# A nanobody against a phage head-tail connector protein

A glutamate sits on a helix of the phage gp6-like head-tail connector protein from Lactobacillaceae, a charged residue with leucine and phenylalanine for neighbours. The starting nanobody lays its CDR2 loop against it.

Target sequence: MAETQTDLQRLKNSLRVPDSITEDDAQLQNYLDAAKEYLSNTIDDQDRLSTERAKLVMFSIAELLYQNRGNQKVMKDFPYTLRVLINSLKY

Starting binder: EVQLVESGGGLVQPGGSLTLSCAASGFSLSPAVSAWYRQAPGKKRELVAYITLLGGTDYMKSVKGRFTISRDNAKNSVYLQMNSLRAEDTAVYYCAAIDMQSLVGYWGQGTLVTVSS

Every structure and outcome here comes from computational prediction, and none has been confirmed by experiment. Each trial edits the template, meaning the best binder so far, and is compared with it. Numbering is sequential along each chain and follows no antibody scheme.

## The loops along the central helix

Binder Ser28 has no steady contact, and Gly105 only grazes target Arg53. Does Ser28Val with Gly105Trp enhance binding?

No, it reduces predicted binding. The variant cannot be placed reliably on the target, so contacts do not reveal which edit is responsible.

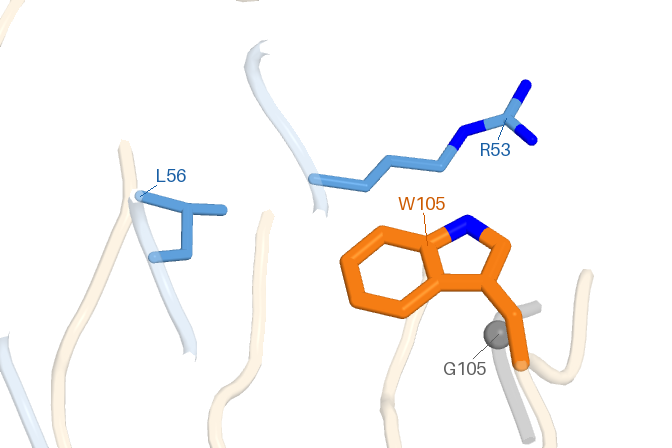
Gly105Trp near target Arg53 and Leu56, with the old residue gray, the new one orange and the target's residues blue. Each close-up shows one of several predicted models, with close polar atoms joined by dashes; the text goes by what most predictions agree on, which may be fewer bonds.

In CDR1, Pro31 rests on target Leu89 and Val33 on target Leu56. Would Pro31Gln with Val33Lys make the binder hold on more firmly?

No, less firmly in the prediction, and no dependable pose emerges. Both edits put polar groups against leucines, which probably spoils hydrophobic packing.

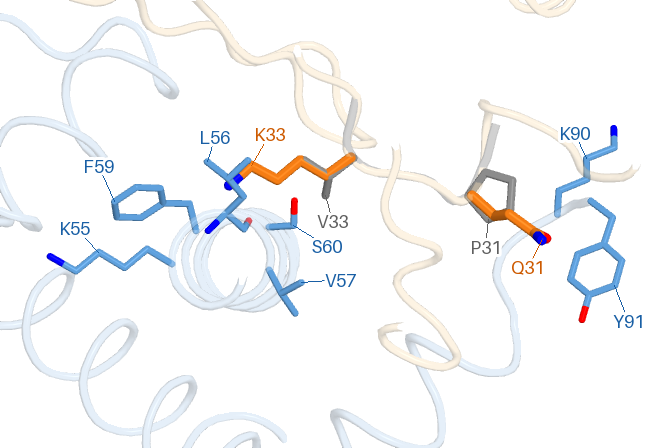
Pro31Gln and Val33Lys overlaid on the template's pose, near target Leu56, Val57 and Lys90.

Thr52 in CDR2 touches target Ser60 and hydrogen-bonds to the target's glutamate, Glu63. After Thr52Leu, does the binder bind more or less avidly?

More avidly, by prediction, and this variant becomes the template. Leucine keeps both neighbours and reaches target Phe59. Its side chain cannot hydrogen-bond, but the backbone of binder Leu53 and Leu54 now bonds to Glu63, and binder Tyr50 to target Ser14. Better nonpolar packing may seat the loop so that its backbone satisfies the glutamate.

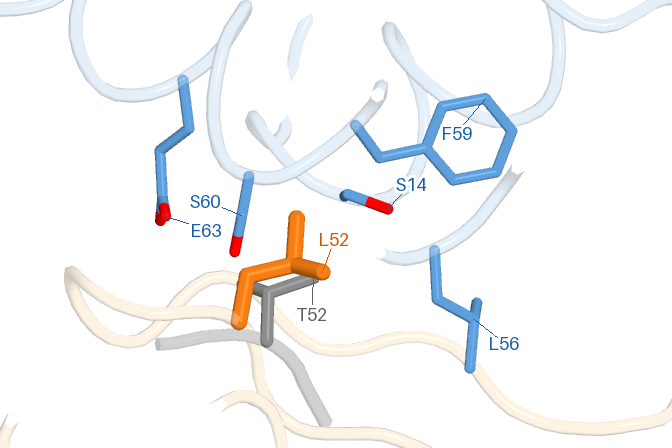
Thr52Leu beside target Phe59, Ser60 and Glu63.

## CDR3 and the target's C-terminal end

Gly105 in CDR3 just brushes target Arg53. Does Gly105Glu improve binding?

No, predicted binding falls sharply. The binder adopts a different pose, with the new glutamate against target Pro79 and hydrogen-bonded to target Tyr80 and Thr81. The original arrangement may lack room for a side chain here, even one opposite in charge to the arginine.

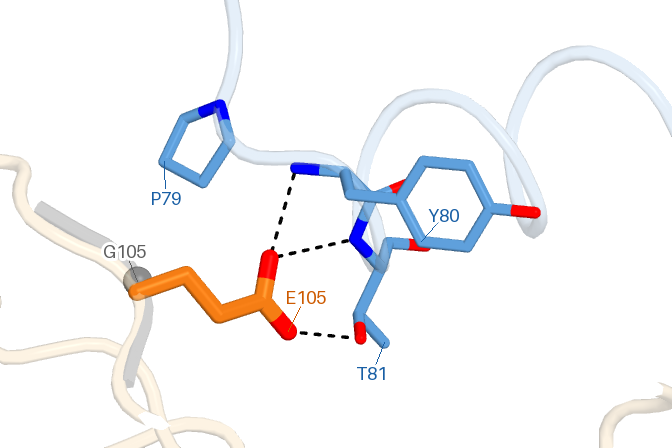
Gly105Glu near target Pro79, Tyr80 and Thr81, with the old binder overlaid on the new pose.

Binder Gln101 hydrogen-bonds to target Asn87 and Lys90, while Ser102 has no lasting partner. Would Gln101Pro with Ser102Thr give a firmer hold?

Yes, the modelled hold is firmer, and both edits enter the template. Proline lies against target Leu89 and Lys90, and threonine stays free. Binder Leu103 gains target Thr42 and binder Trp107 gains target Arg53, though some CDR1 contacts go. Proline may stiffen CDR3 in a useful shape, but the edits' contributions cannot be separated.

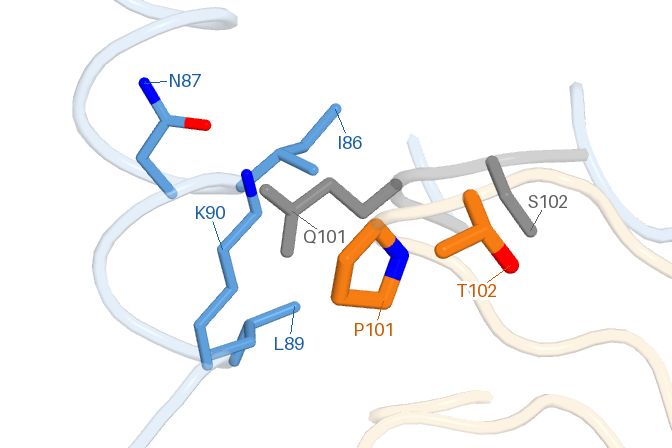
Gln101Pro and Ser102Thr near target Asn87, Leu89 and Lys90.

Binder Ile98 nestles against target Arg53 and Val57. After Ile98Trp, is binding more or less avid?

Less avid, the prediction suggests. Tryptophan touches the same residues, but binder Leu103 loses Val57. The broad ring may crowd its neighbours in the loop.

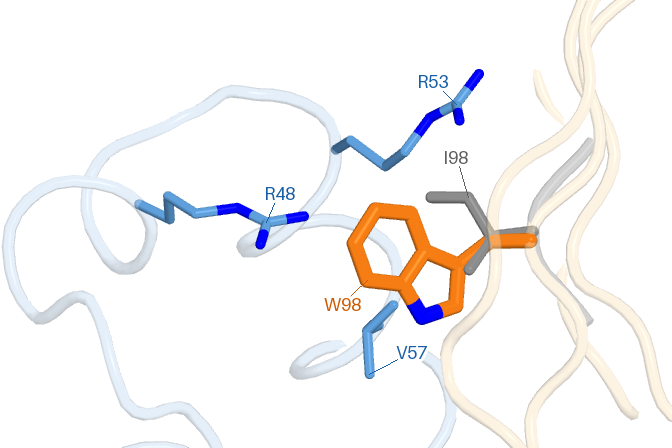
Ile98Trp beside target Arg48, Arg53 and Val57.

Binder Pro101 leans on target Leu89 and Lys90. Does Pro101Glu strengthen binding?

No, predicted binding is essentially unaltered, and proline stays. Glutamate forms a salt bridge with Lys90, but both it and binder Pro31 are now out of contact with Leu89. The charge pairing may simply offset lost packing.

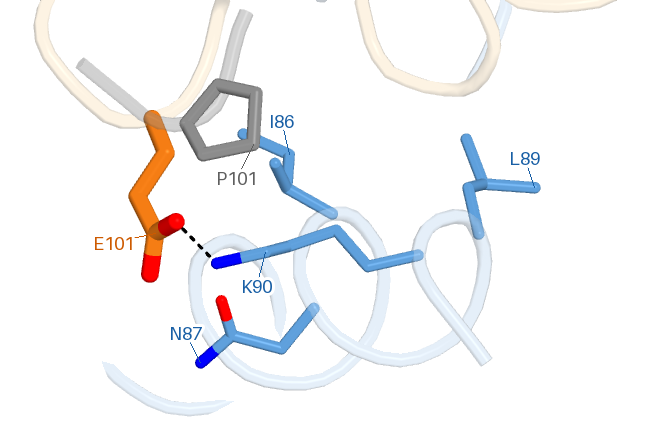
Pro101Glu near target Leu89 and Lys90.

Binder Met100 fits against target Val57, Ser60 and Ile61. Would Met100Tyr tighten the grip?

No, the computed grip is looser. Tyrosine trades Ser60 for target Ile86, while binder Pro101, Leu103 and Trp107 each lose contact with a partner. A rigid ring probably fits less easily than flexible methionine and shifts CDR3.

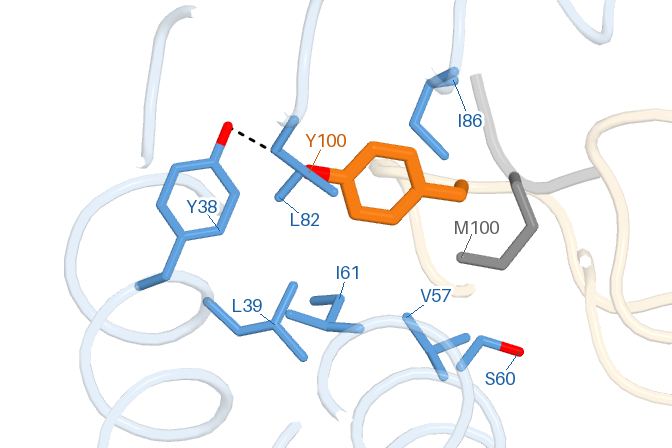
Met100Tyr among target Val57, Ser60, Ile61 and Ile86.

Binder Pro31 and Pro101 both touch target Leu89, and Pro101 also meets target Lys90. After Pro31Ile with Pro101Asp, does the binder bind more or less avidly?

More avidly, as modelled, and both edits are carried forward. Isoleucine covers Leu89 and Lys90, aspartate forms salt bridges with target Arg83 and Lys90, and binder Ser30 bonds to the backbone of Leu89. Unlike the earlier glutamate, this pair adds charge pairing while position 31 keeps its hold on Leu89. That may explain the gain, although neither edit is tested alone.

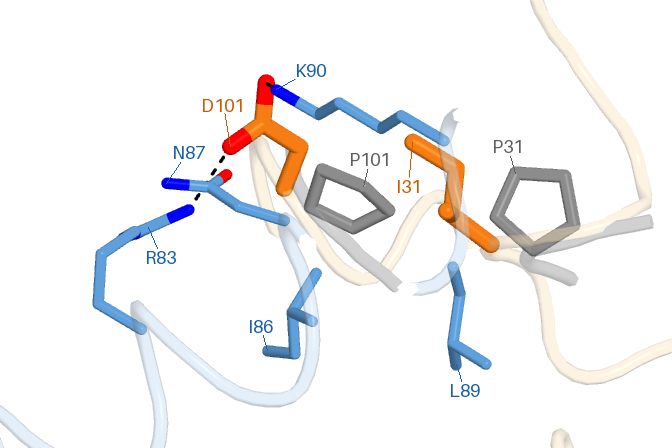
Pro31Ile and Pro101Asp near target Arg83, Leu89 and Lys90.

## The tip of CDR2

Binder Leu54 contacts target Glu63, Leu64, Gln67 and Leu89, and its backbone bonds to Glu63. Does Leu54Asp enhance binding?

No, it greatly reduces predicted binding, leaving no trustworthy pose. Aspartate likely both uncovers the target's leucines and repels its glutamate.

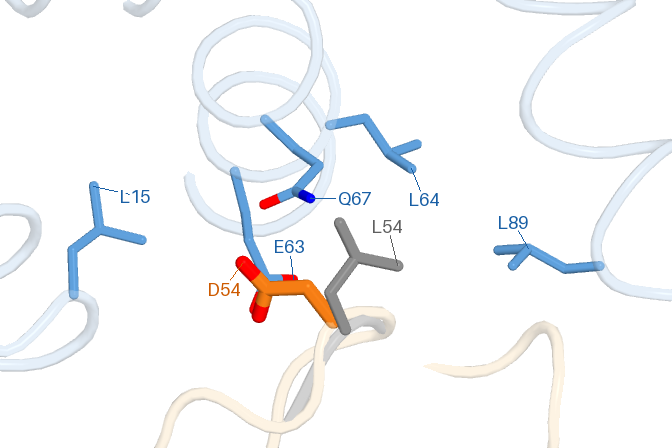
Leu54Asp overlaid on the template's pose, near target Glu63, Leu64 and Leu89.

Binder Leu52 lies over target Phe59, Ser60 and Glu63, with binder Leu54 further along by target Leu64. Would Leu52Asn with Leu54Tyr hold the target more firmly?

No, far less firmly, by prediction. Asparagine hydrogen-bonds to Glu63 and tyrosine to target Asn68. However, binder positions 50 and 52 leave Phe59, and the backbone bonds from position 53 to Ser60 and from 54 to Glu63 disappear. New side-chain hydrogen bonds seem a poor exchange for a well-seated loop.

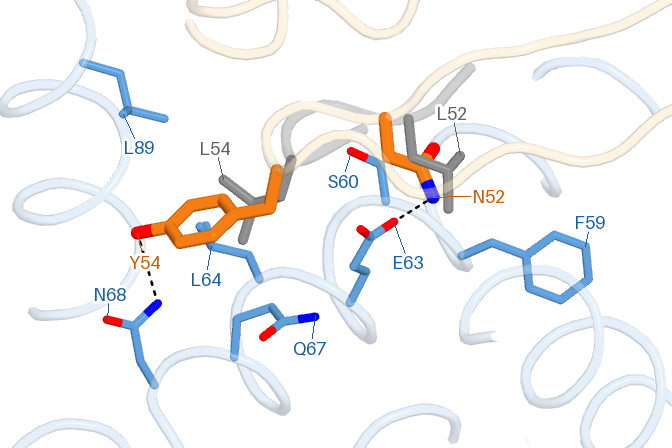
Leu52Asn and Leu54Tyr beside target Phe59, Glu63 and Asn68.

## The CDR1 and CDR3 flanks

Binder Ile31 covers target Leu89 and Lys90, and binder Ala35 scarcely reaches target Leu56. After Ile31Tyr with Ala35Tyr, is binding more or less avid?

Much less avid, the calculation suggests, and the binder's placement is uncertain. Either ring could be too bulky for its position.

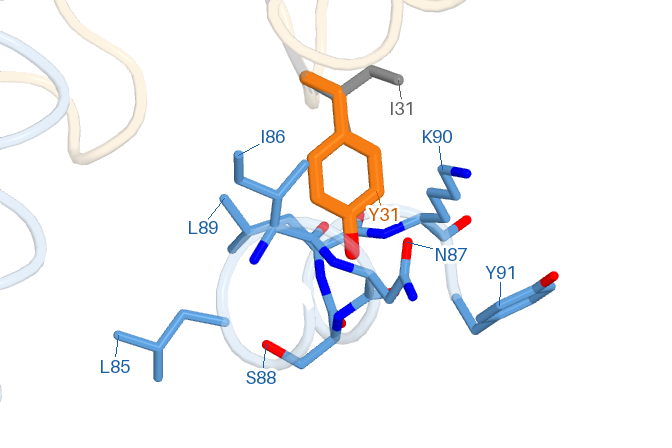
Ile31Tyr overlaid on the template's pose, near target Leu89 and Lys90.

Leu103 in CDR3 sits against target Leu39, Thr42 and Ile43. Does Leu103Asn improve binding?

No, predicted binding is far weaker. Asparagine leaves that patch and only skims target Val57, while binder Leu47 loses target Leu56 and binder Tyr50 loses target Phe59. Since asparagine is close to leucine in size, this single edit points to a need for nonpolar surface.

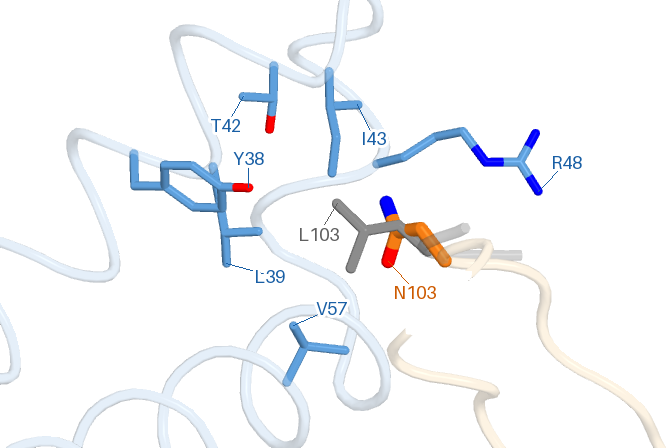
Leu103Asn near target Leu39, Thr42, Ile43 and Val57.

## The central helix and its rim

Binder Tyr50 rests on target Leu56 and Phe59 and bonds to target Ser14. Binder Met100 touches target Val57, Ser60 and Ile61. Would Tyr50Leu with Met100Lys give a firmer hold?

No, the expected hold is much weaker, with no reliable pose. Losing the tyrosine's ring and hydroxyl could hurt, as could placing a charge against valine and isoleucine.

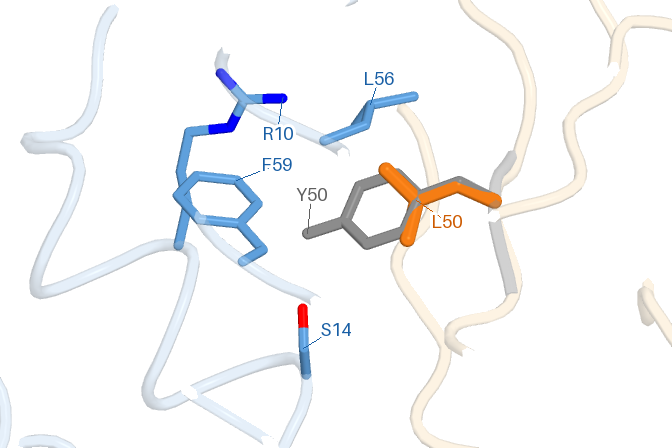
Tyr50Leu overlaid on the template's pose, near target Ser14, Leu56 and Phe59.

Binder Leu52 and Leu54 both press against target Glu63. After Leu52Arg with Leu54Lys, does the binder bind more or less avidly?

Far less avidly in the prediction, which settles on no clear arrangement. Positive charges might seem suited to a glutamate, but the binder's backbone already supplies its hydrogen bonds. The edits probably sacrifice packing on target Phe59 and Leu64 for little return.

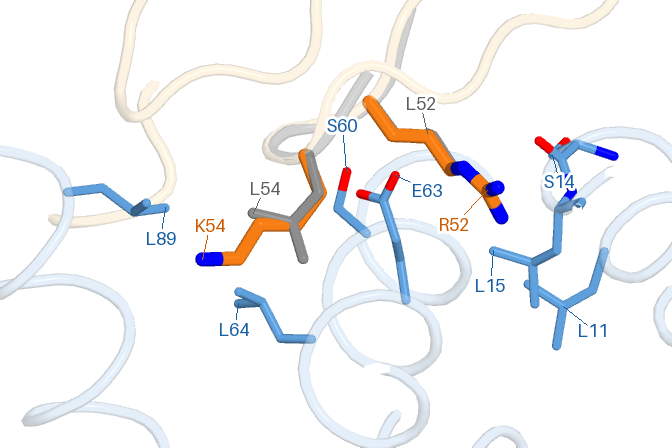
Leu52Arg and Leu54Lys overlaid on the template's pose, near target Ser60, Glu63 and Leu64.

Binder Tyr50 engages target Ser14, Leu56 and Phe59, whereas binder Thr102 has no regular contact. Does Tyr50Met with Thr102Tyr enhance binding?

No, it reduces modelled binding. Methionine keeps Leu56 and Phe59 but loses the Ser14 bond, and the new tyrosine only brushes target Arg48. Binder Asp58 gains a salt bridge to target Arg10, while binder Leu47 leaves target Glu52 and Leu56. Position 50 is the likelier cause, though it is not isolated.

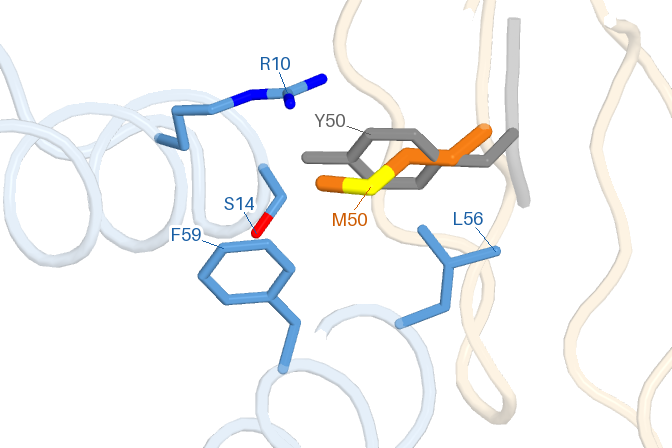
Tyr50Met beside target Arg10, Ser14, Leu56 and Phe59.

With binder Thr102 making no steady contact, would Thr102Arg tighten the hold?

No, the predicted hold is about as firm as before, and threonine stays. Arginine hardly reaches target Arg48, suggesting that this position lies at the interface's edge.

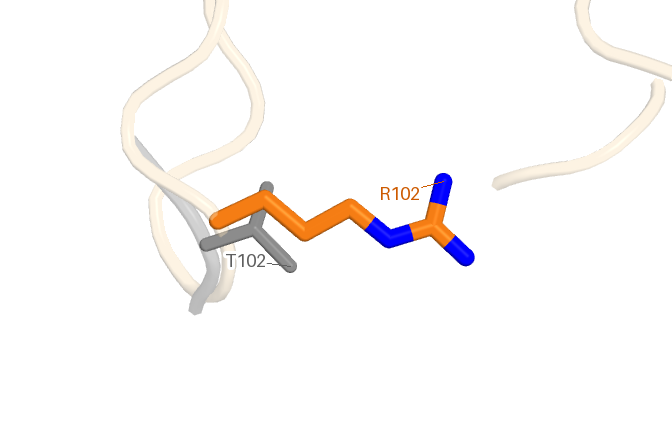
Thr102Arg, with no target residue close enough to be drawn.

Binder Ala35 grazes target Leu56. Binder Leu53 touches target Leu64 and Leu89, and its backbone bonds to target Ser60 and Glu63. After Ala35Phe with Leu53Lys, is binding more or less avid?

Much less avid, as computed, with no credible pose. Lysine may bury a charge among leucines, or phenylalanine may overfill the space around position 35.

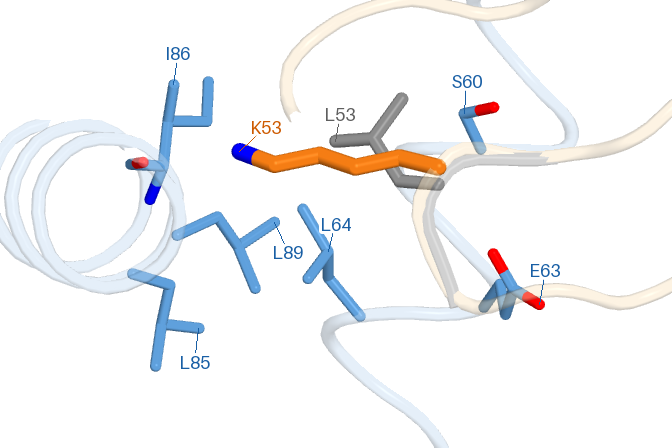
Leu53Lys overlaid on the template's pose, near target Ser60, Glu63, Leu64 and Leu89.

Binder Gly56 bonds through its backbone to target Glu63, and binder Tyr50 spans target Ser14, Leu56 and Phe59. Does Tyr50Arg with Gly56Thr strengthen binding?

No, predicted binding drops steeply, and the pose is unresolved. Arginine may suit the nonpolar surface poorly, and threonine may distort a turn that glycine makes easily.

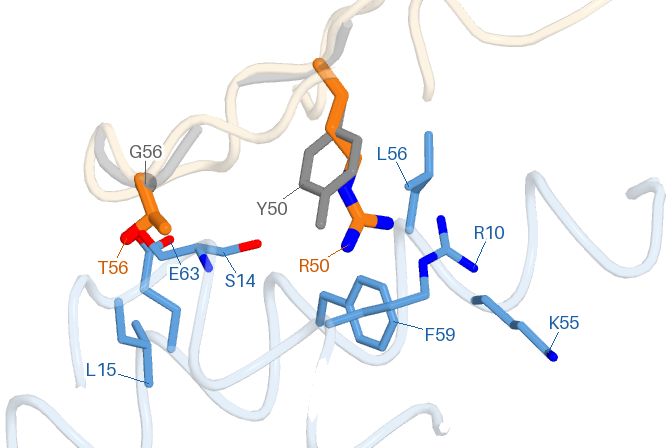
Tyr50Arg and Gly56Thr overlaid on the template's pose, near target Ser14, Phe59 and Glu63.

## The whole interface

The best design carries Pro31Ile, Thr52Leu, Gln101Asp and Ser102Thr relative to the start. It is predicted to bind far better, with a confidently modelled interface.

Final binder: EVQLVESGGGLVQPGGSLTLSCAASGFSLSIAVSAWYRQAPGKKRELVAYILLLGGTDYMKSVKGRFTISRDNAKNSVYLQMNSLRAEDTAVYYCAAIDMDTLVGYWGQGTLVTVSS

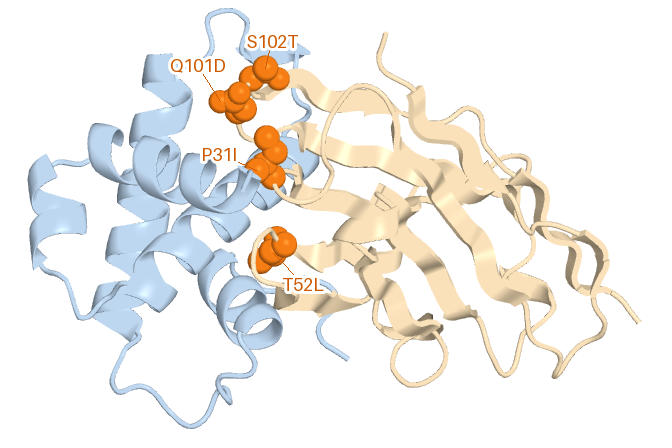
The final complex, with the target pale blue, the binder pale orange and side chains that differ from the start as orange spheres.

What does this target want from a binder? The predictions favor a CDR2 that offers backbone hydrogen bonds to target Glu63 and nonpolar side chains to the surface around it. Leucines at binder positions 52, 53 and 54 cover target Phe59, Leu64 and Leu89, while binder Tyr50 combines packing with a bond to target Ser14.

In CDR3, they favor aliphatic or flexible nonpolar side chains: Ile98 and Met100 around target Val57, and Leu103 on target Leu39 and Ile43. Near the target's C-terminal end, they favor binder Asp101 facing target Arg83 and Lys90, together with binder Ile31 on target Leu89. Binder position 102 appears tolerant.

The predictions disfavor aromatic rings at binder positions 98 and 100, asparagine at 103, aspartate at 54 and glutamate at 105. Positive charges in the nonpolar core, large rings at 35 and replacements for Tyr50 also fare poorly, though that evidence comes only from paired edits.